# Fitting a nanobody to a single-stranded DNA-binding protein

## The starting interface

The target is a single-stranded DNA-binding protein from Erythrobacteraceae, possibly just one domain of it. All structures and binding effects here are computed, not measured.

Target sequence: MTNIAILTGRLARDPETRQTSGGTSITAITVVTDRPARNAEGKTYKDENGYTAKESEFHRVTCFNGLSKTVAEHCTKGQLISVQGRIHYTQWDDADGVTRYGTEILADKVEFLSRGKGPSED

Starting nanobody: QVQLVESGGGLVQAGGSLRLSCAASGFTSSILAIHWYRQAPGKEREWVAAISTKGGRTHYADSVKGRFTISRDNAKNTVYLQMNSLKPEDTAVYYCNVVEQIFPFHAEEYWGQGTQVTVSS

Modelled complex:
């Protein structure tokens, strides 16, 4: 059975890396994708600044192990990347006992399509 | 290194009581919840009880409400399952499960090896 997600977009913020207690390196990134927004008539329109209005979606992408380290080392906010992975759904109770639901893309591949901005470039 | 060690299992007559312990060590991140599960021979693993990390909120499967009590010693990182009024259908291997939150949307689970509880007629 097939479960494949492919995204091309920009990082909405710098990568965030953590270690699990089991020793796995995990890096989280948020990939933003844009598409032209359309009005009720199905047409594109201009925003208040004269640019084509856009709809943005923010995708949670999780990278493990070697890919985690590569992304953490080479990616920064604004970088254009391509991600291939699989869609993963989670359910857990938070610290207050409230059931939470999550959706993420577990990355298998990441391609760096533009230069990222490193911390020293800010 | 992460370890989850259950203890307190054994053989007990119907109507009796047992107290299970789950000692957790080696966790370096936030633990969201600790659960007890059980698996009887030939059956799927089933959820029994949960306790949250903050506030001590507890939740129970309908089959054990009123008979089992989950509690936690935060100083020792240990969770207990007090099982009263035991029935033969409570016979199972009992597993401790820890949910570690890595990111707001991503959690990892850890399982103990289990402790056998046998309730005789």
């Amino acid at each position: 059975m097939t479960n494949i997600a492919i995204l091309t977009g920009r990082l909405a913020r710098d990568p965030e890396t953590r270690q699990t207690s089991g020793g796995t390196s995990i890096t989280a990134i948020t990939v933003v994708t844009d598409r032209p927004a359309r009005n009720a008539e199905g047409k594109t329109y201009k925003d208040e600044n004269g640019y084509t209005a856009k709809e943005s979606e923010f995708h949670r992408v999780t990278c493990f192990n070697g890919l985690s380290k590569t992304v953490a080392e080479h990616c920064t906010k604004g970088q254009l990347i391509s991600v291939q992975g699989r869609i993963h759904y989670t359910q857990w109770d938070d610290a207050d006992g409230v059931t939470r639901y999550g959706t993420e893309i577990l990355a298998d591949k990441v391609e760096f399509l533009s230069r990222g901005k490193g911390p020293s470039e800010d | 290194q992460v370890q989850l060690v259950e203890s307190g299992g054994g053989l007990v007559q119907a109507g009796g009581s047992l107290r299970l312990s789950c000692a957790a060590s080696g966790f370096t991140s936030s633990i969201l919840a600790i659960h007890w599960y059980r698996q009887a021979p030939g059956k799927e693993r089933e959820w029994v009880a949960a306790i949250s990390t903050k506030g001590g909120r507890t939740h129970y499967a309908d089959s054990v409400k009123g008979r089992f009590t989950i509690s936690r010693d935060n100083a020792k990182n240990t969770v207990y399952l007090q099982m009263n009024s035991l029935k033969p259908e409570d016979t199972a291997v009992y597993y401790c499960n820890v949910v570690e939150q890595i990111f707001p949307f991503h959690a990892e689970e850890y399982w103990g090896q289990g402790t056998q509880v046998t309730v005789s007629s």

Numbering runs sequentially along each chain, without an antibody scheme. Substitutions always refer to the binder.

The nanobody lays CDR3 across the target's strands, from R18 and I26 to R60 and E104. Binder T28, E100 and Y110 hydrogen-bond to the target's S21–G22 loop, while CDR2 meets a second target loop at A95–D96. Each variant is built on, and compared with, the best design so far, called the working design.

## The CDR1 and CDR2 flanks

Binder F27 rests on target S21, L32 on target W92 and D94, and F103 on target E16, R18, I26 and A28. Is F27->A + L32->F + F103->W predicted to make the nanobody bind better?

Result: No, it is predicted to bind worse. The variant cannot be placed reliably. Larger rings at 32 and 103 may crowd the interface, but no single substitution can be blamed.

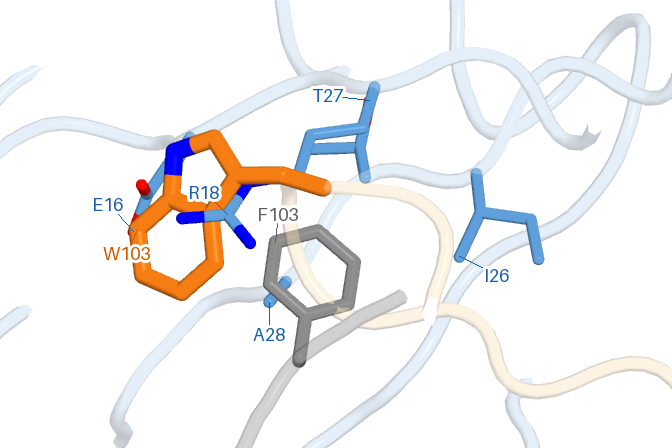
F103->W is laid onto the earlier pose near target R18, I26 and A28, with the old side chain gray, the new one orange and target residues blue. In every panel, a dashed line is a polar contact in that particular model; the text follows the consensus of the predictions, so the two can differ.

Binder R57 touches target D96 and hydrogen-bonds to its backbone. Would R57->K improve, impair or maintain predicted binding?

Result: It is predicted to maintain binding, so R57 stays. Lysine only grazes target D96, but binder K54 now forms a salt bridge with it, which may compensate.

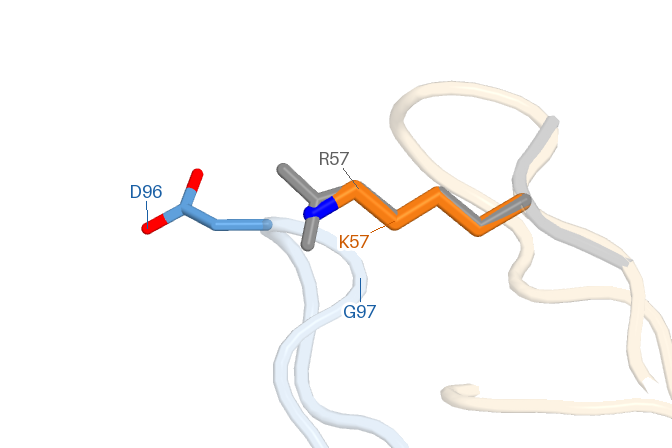
R57->K is shown near target D96 and G97, with the old binder laid onto the new pose.

Binder F27 lies against target S21. How does F27->L stack up against the working design?

Result: Roughly level in predicted binding, and it is not adopted. Leucine has no lasting target contact, and binder T28 loses its backbone bond to target S21, while binder R57 gains a salt bridge to target D96. The ring seems dispensable, as it offers little to a small polar serine.

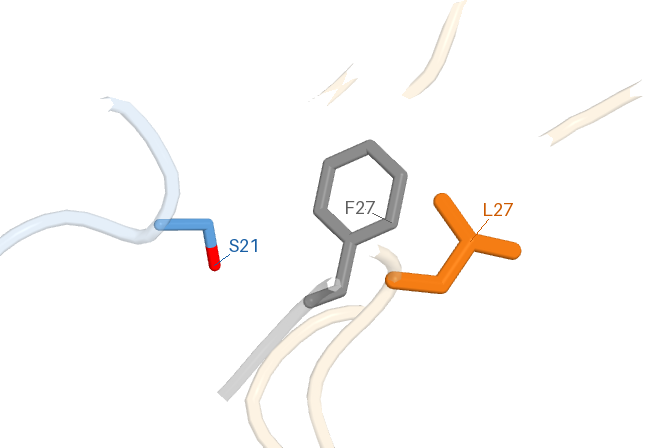
F27->L is shown with target S21.

## CDR3 and the rim of the site

Binder H106 contacts target F64 and E104, hydrogen-bonding to the latter. Does H106->L improve computed binding?

Result: No, computed binding worsens, and no dependable pose emerges. Leucine could cover a phenyl ring but cannot donate a hydrogen bond to a carboxylate, so the polar link to target E104 probably matters.

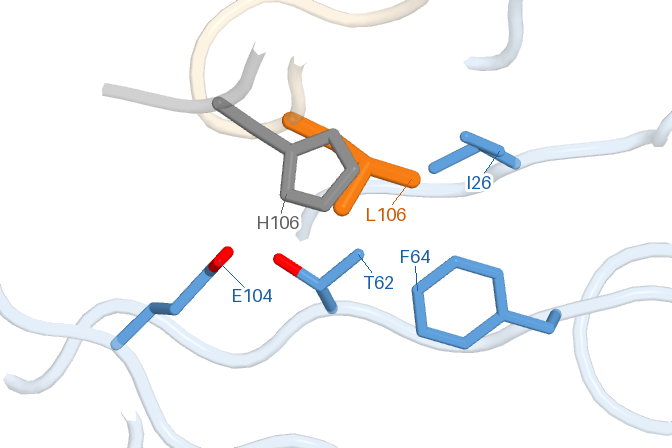
H106->L is laid onto the earlier pose near target F64 and E104.

Binder T28 hydrogen-bonds to target S21, F103 covers the patch around target I26, and Y110 bonds to the backbone of target G22. Is T28->L + F103->Y + Y110->R a help, a hindrance or neither?

Result: A predicted hindrance, with the binding pose left uncertain. The variant removes two hydrogen-bonding hydroxyls and adds one near a partly nonpolar patch. Any of these could be costly.

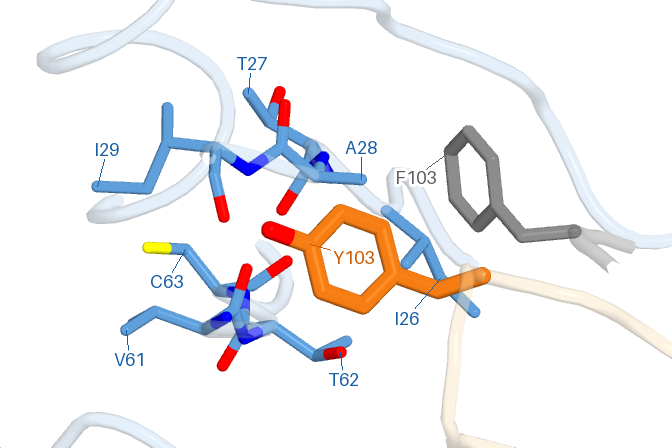
F103->Y is laid onto the earlier pose near target I26, A28 and T62.

Binder S29 only brushes target S21, whereas E100 hydrogen-bonds to both its backbone and its side chain. Keep or toss S29->T + E100->S?

Result: Toss; predicted binding worsens. No trustworthy pose is found. Serine is probably too short to reproduce the glutamate's bonds, though an effect of T29 cannot be excluded.

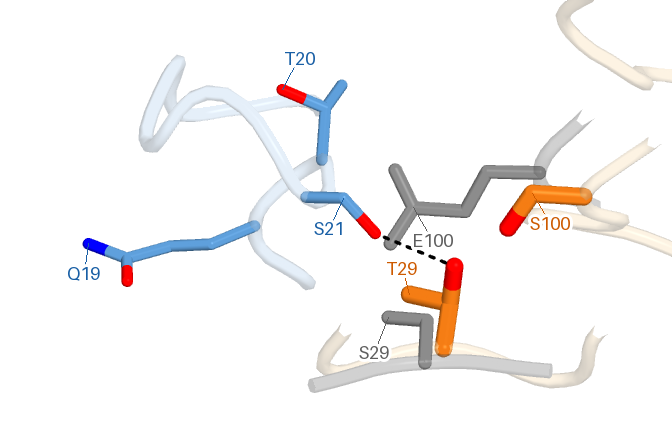
S29->T + E100->S is shown near target Q19, T20 and S21.

Binder K54 makes only glancing contact with target A95. Is K54->R expected to make the nanobody bind better?

Result: No, predicted binding stays about the same, and K54 remains. Arginine settles against target A95 with a backbone-to-backbone hydrogen bond. That bond needs no particular side chain and the charge is unchanged, which may explain the tie.

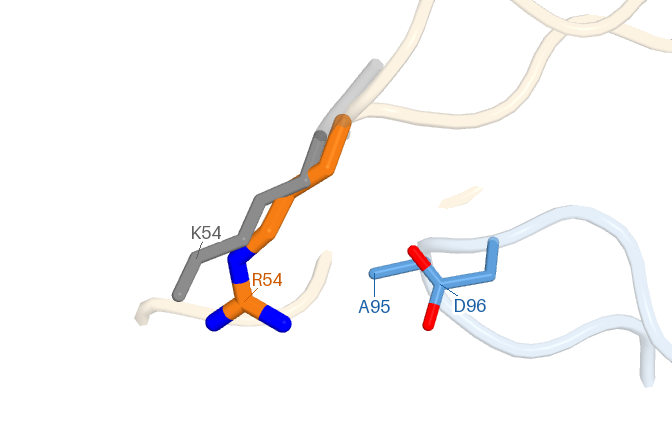
K54->R is shown beside target A95 and D96.

Binder S29 sits at the fringe of target S21, and F103 spans target E16, R18, I26 and A28. Would S29->D + F103->M improve, impair or maintain predicted binding?

Result: It is expected to impair binding, and the model settles on no clear pose. Flexible methionine may cover the patch less well than a flat ring. Tryptophan and tyrosine at 103 also appear in losing variants, but none of the three is tested alone.

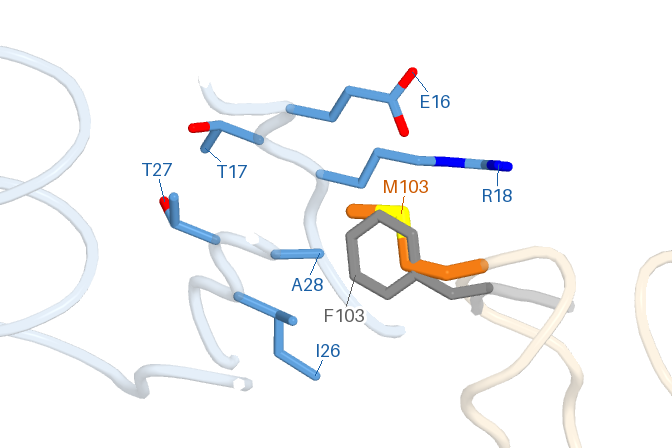
F103->M is shown near target E16, R18, I26 and A28.

Binder I102 leans on target R18 and T20 and bonds through its backbone to R18. Binder P104 skims target W92, and E108 touches target T20. How does I102->E + P104->Y + E108->M compare with the working design?

Result: Behind it in predicted binding, with no credible placement. Putting a charge at a packing position could hurt, as could losing a proline that may shape CDR3.

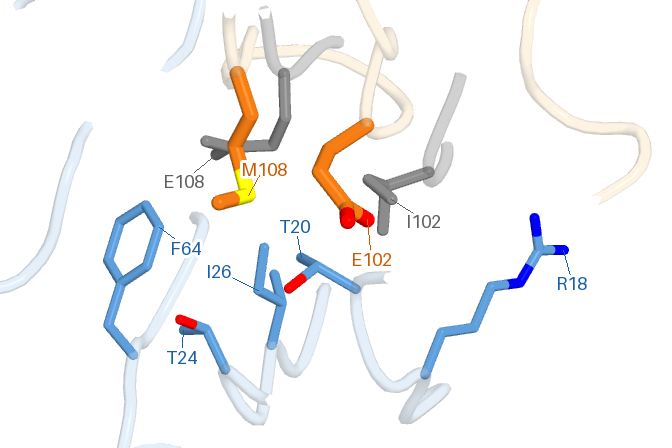
I102->E and E108->M are laid onto the earlier pose near target R18, T20 and I26.

## CDR3 across the target's strands

Binder E109 has no consistent contact with the target. Does E109->Q improve computed binding?

Result: Yes, predicted binding improves, and Q109 enters the working design. Glutamine only just reaches target Q91, and binder R57 loses its bond to the backbone of target D96, so the contacts do not explain the gain. Shedding a negative charge near the target's acidic D93, D94 and D96 may help.

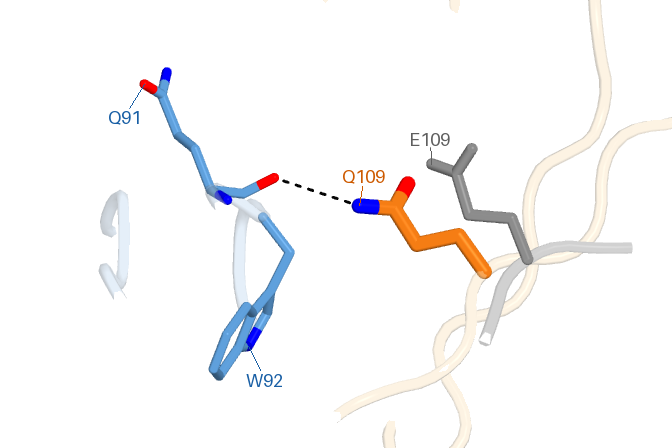
E109->Q is shown near target Q91 and W92.

In this working design, binder A33 has no regular partner and H35 lies against target D93. Binder I102 touches target R18, T20 and I26, retaining its backbone bond to R18. Is A33->L + H35->W + I102->L a help, a hindrance or neither?

Result: A hindrance, by prediction, and the pose is unresolved. Extra bulk at 33 and 35 may obstruct the target's hairpin around D93, although the altered branching at 102 could also contribute.

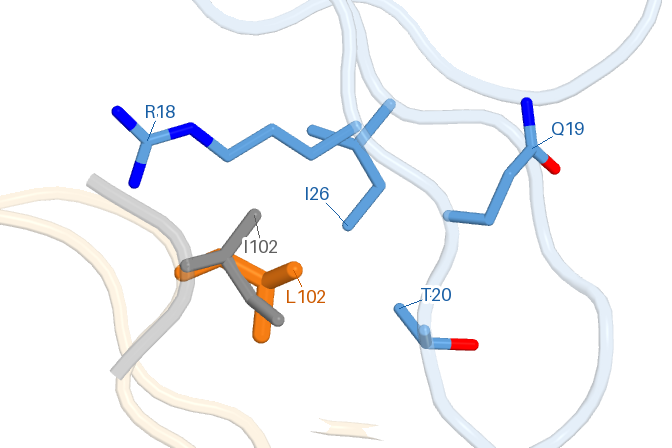
I102->L is shown near target R18, T20 and I26.

Binder F105 rests on target R60, and E108 on target T20. Keep or toss F105->W + E108->L?

Result: Keep; predicted binding improves, and both substitutions carry forward. W105 reaches target A28, R60 and E104 and makes a backbone hydrogen bond to target T90, while L108 stays on target T20. Binder H106 loses contact with target F64, and Y110 its bond to target G22. The broader ring plausibly fills more surface, and leucine removes another negative charge, but their shares cannot be separated.

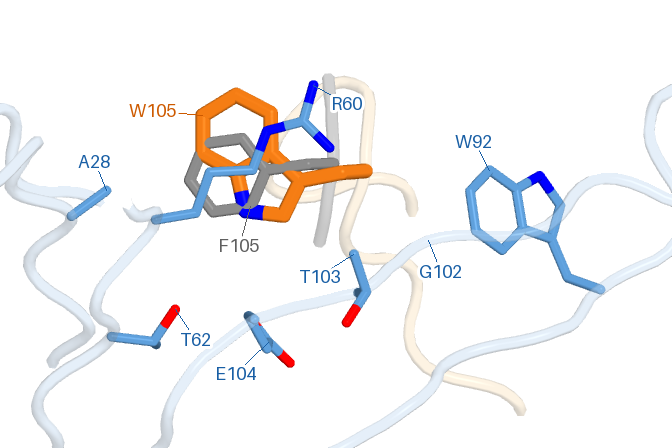
F105->W is shown among target A28, R60, T62 and E104.

## Around target W92 and T20

Binder V99 sits against target W92. Is V99->L predicted to make the nanobody bind better?

Result: No, computed binding is about the same, so V99 stays in the working design. Leucine extends to target D94 and binder W47 meets target D93. However, binder L32 leaves target D94 and I102 loses its backbone bond to target R18, so gains and losses may cancel.

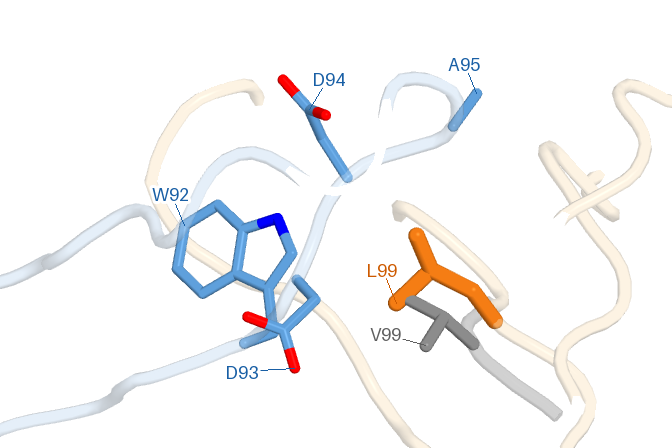
V99->L is shown beside target W92, D93 and D94.

Binder S29 now has no stable partner, V99 touches target W92, and I102 contacts target R18, T20 and I26. Would S29->D + V99->L + I102->M improve, impair or maintain predicted binding?

Result: It is predicted to improve binding, and all three join the working design. D29 stays clear of the target, and L99 again takes over target D94 from binder L32. M102 lies on target T20 and I26 and keeps the backbone bond to R18, which may let the leucine's longer reach pay off. No substitution earns the credit alone. The tolerance of D29 here also points toward F103->M as the earlier liability, though in a different background.

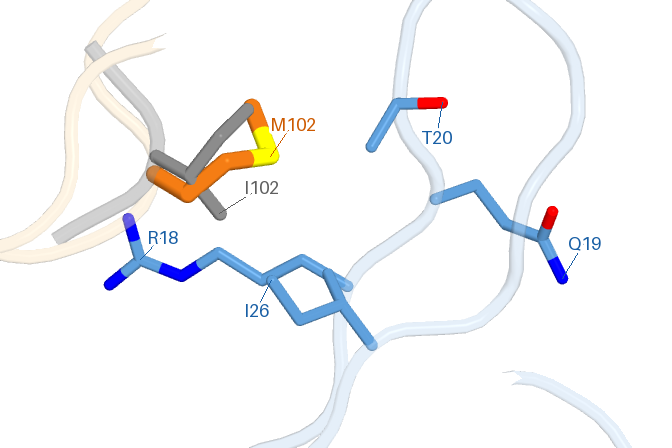
I102->M is shown near target R18, T20 and I26.

Binder Q109 now hydrogen-bonds to the backbone of target Q91. How does Q109->W stack up against the working design?

Result: Far behind it in predicted binding, with no convincing pose. Tryptophan probably cannot fit where the slender amide makes its bond. Since glutamate is also less favored, this position seems to suit a neutral, polar side chain of modest size.

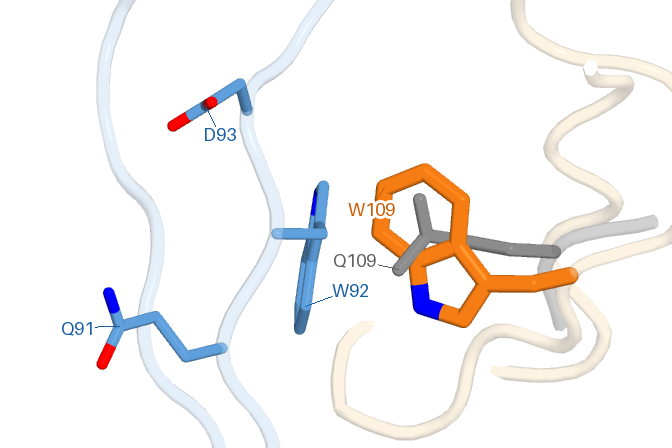
Q109->W is shown near target Q91, W92 and D93.

Binder M102 contacts target T20 and I26 and bonds through its backbone to target R18, while A107 touches target W92. Does M102->I + A107->K improve computed binding?

Result: No, it is predicted to be roughly neutral and is not adopted. I102 keeps the backbone bond and adds packing against target R18, and K107 stays on target W92. Binder L99 loses target D94, and W105 its bond to target T90. Methionine thus seems inessential at 102, unless the lysine masks its loss.

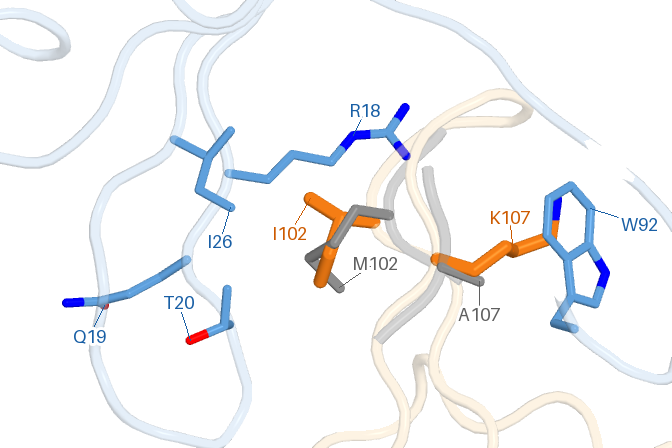
M102->I + A107->K is shown with target R18, T20, I26 and W92.

## What this target wants

The best design carries S29->D + V99->L + I102->M + F105->W + E108->L + E109->Q. It is predicted to bind far better than the start, with moderate confidence in the modelled interface.

Final nanobody: QVQLVESGGGLVQAGGSLRLSCAASGFTDSILAIHWYRQAPGKEREWVAAISTKGGRTHYADSVKGRFTISRDNAKNTVYLQMNSLKPEDTAVYYCNVLEQMFPWHALQYWGQGTQVTVSS

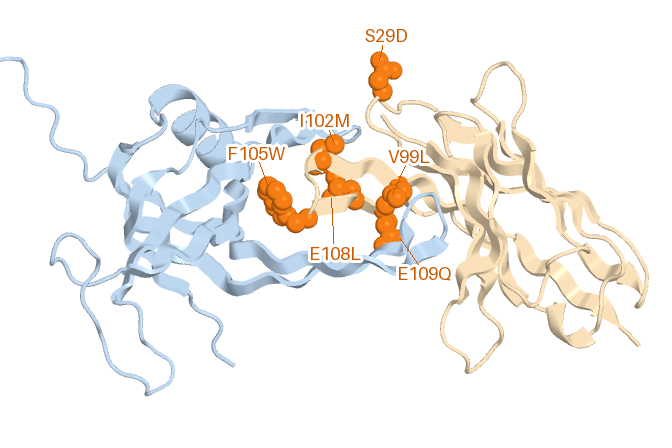
The final complex shows the target in pale blue, the binder in pale orange and the side chains that differ from the start as orange spheres.

The predictions favor a CDR3 that spreads nonpolar side chains over the target's strands. That means methionine or isoleucine at 102 and leucine at 108 against target T20, phenylalanine at 103 over target R18, I26 and A28, and tryptophan at 105 by target R60. Leucine at 99 covers target W92, though it brings no predicted gain alone. Most of these preferences rest on combined substitutions.

They also favor well-placed polar partners: binder H106 for target E104, Q109 for the backbone of target Q91, and T28 and E100 for target S21. The first two have the clearest support, from single substitutions. Positions 27, 54 and 57 tolerate the conservative swaps tried, without predicted benefit.

The predictions argue against bulk or negative charge at 109 and a purely nonpolar residue at 106. More tentatively, they discourage replacing F103, shortening E100, charging position 102, or enlarging positions 32, 33 and 35.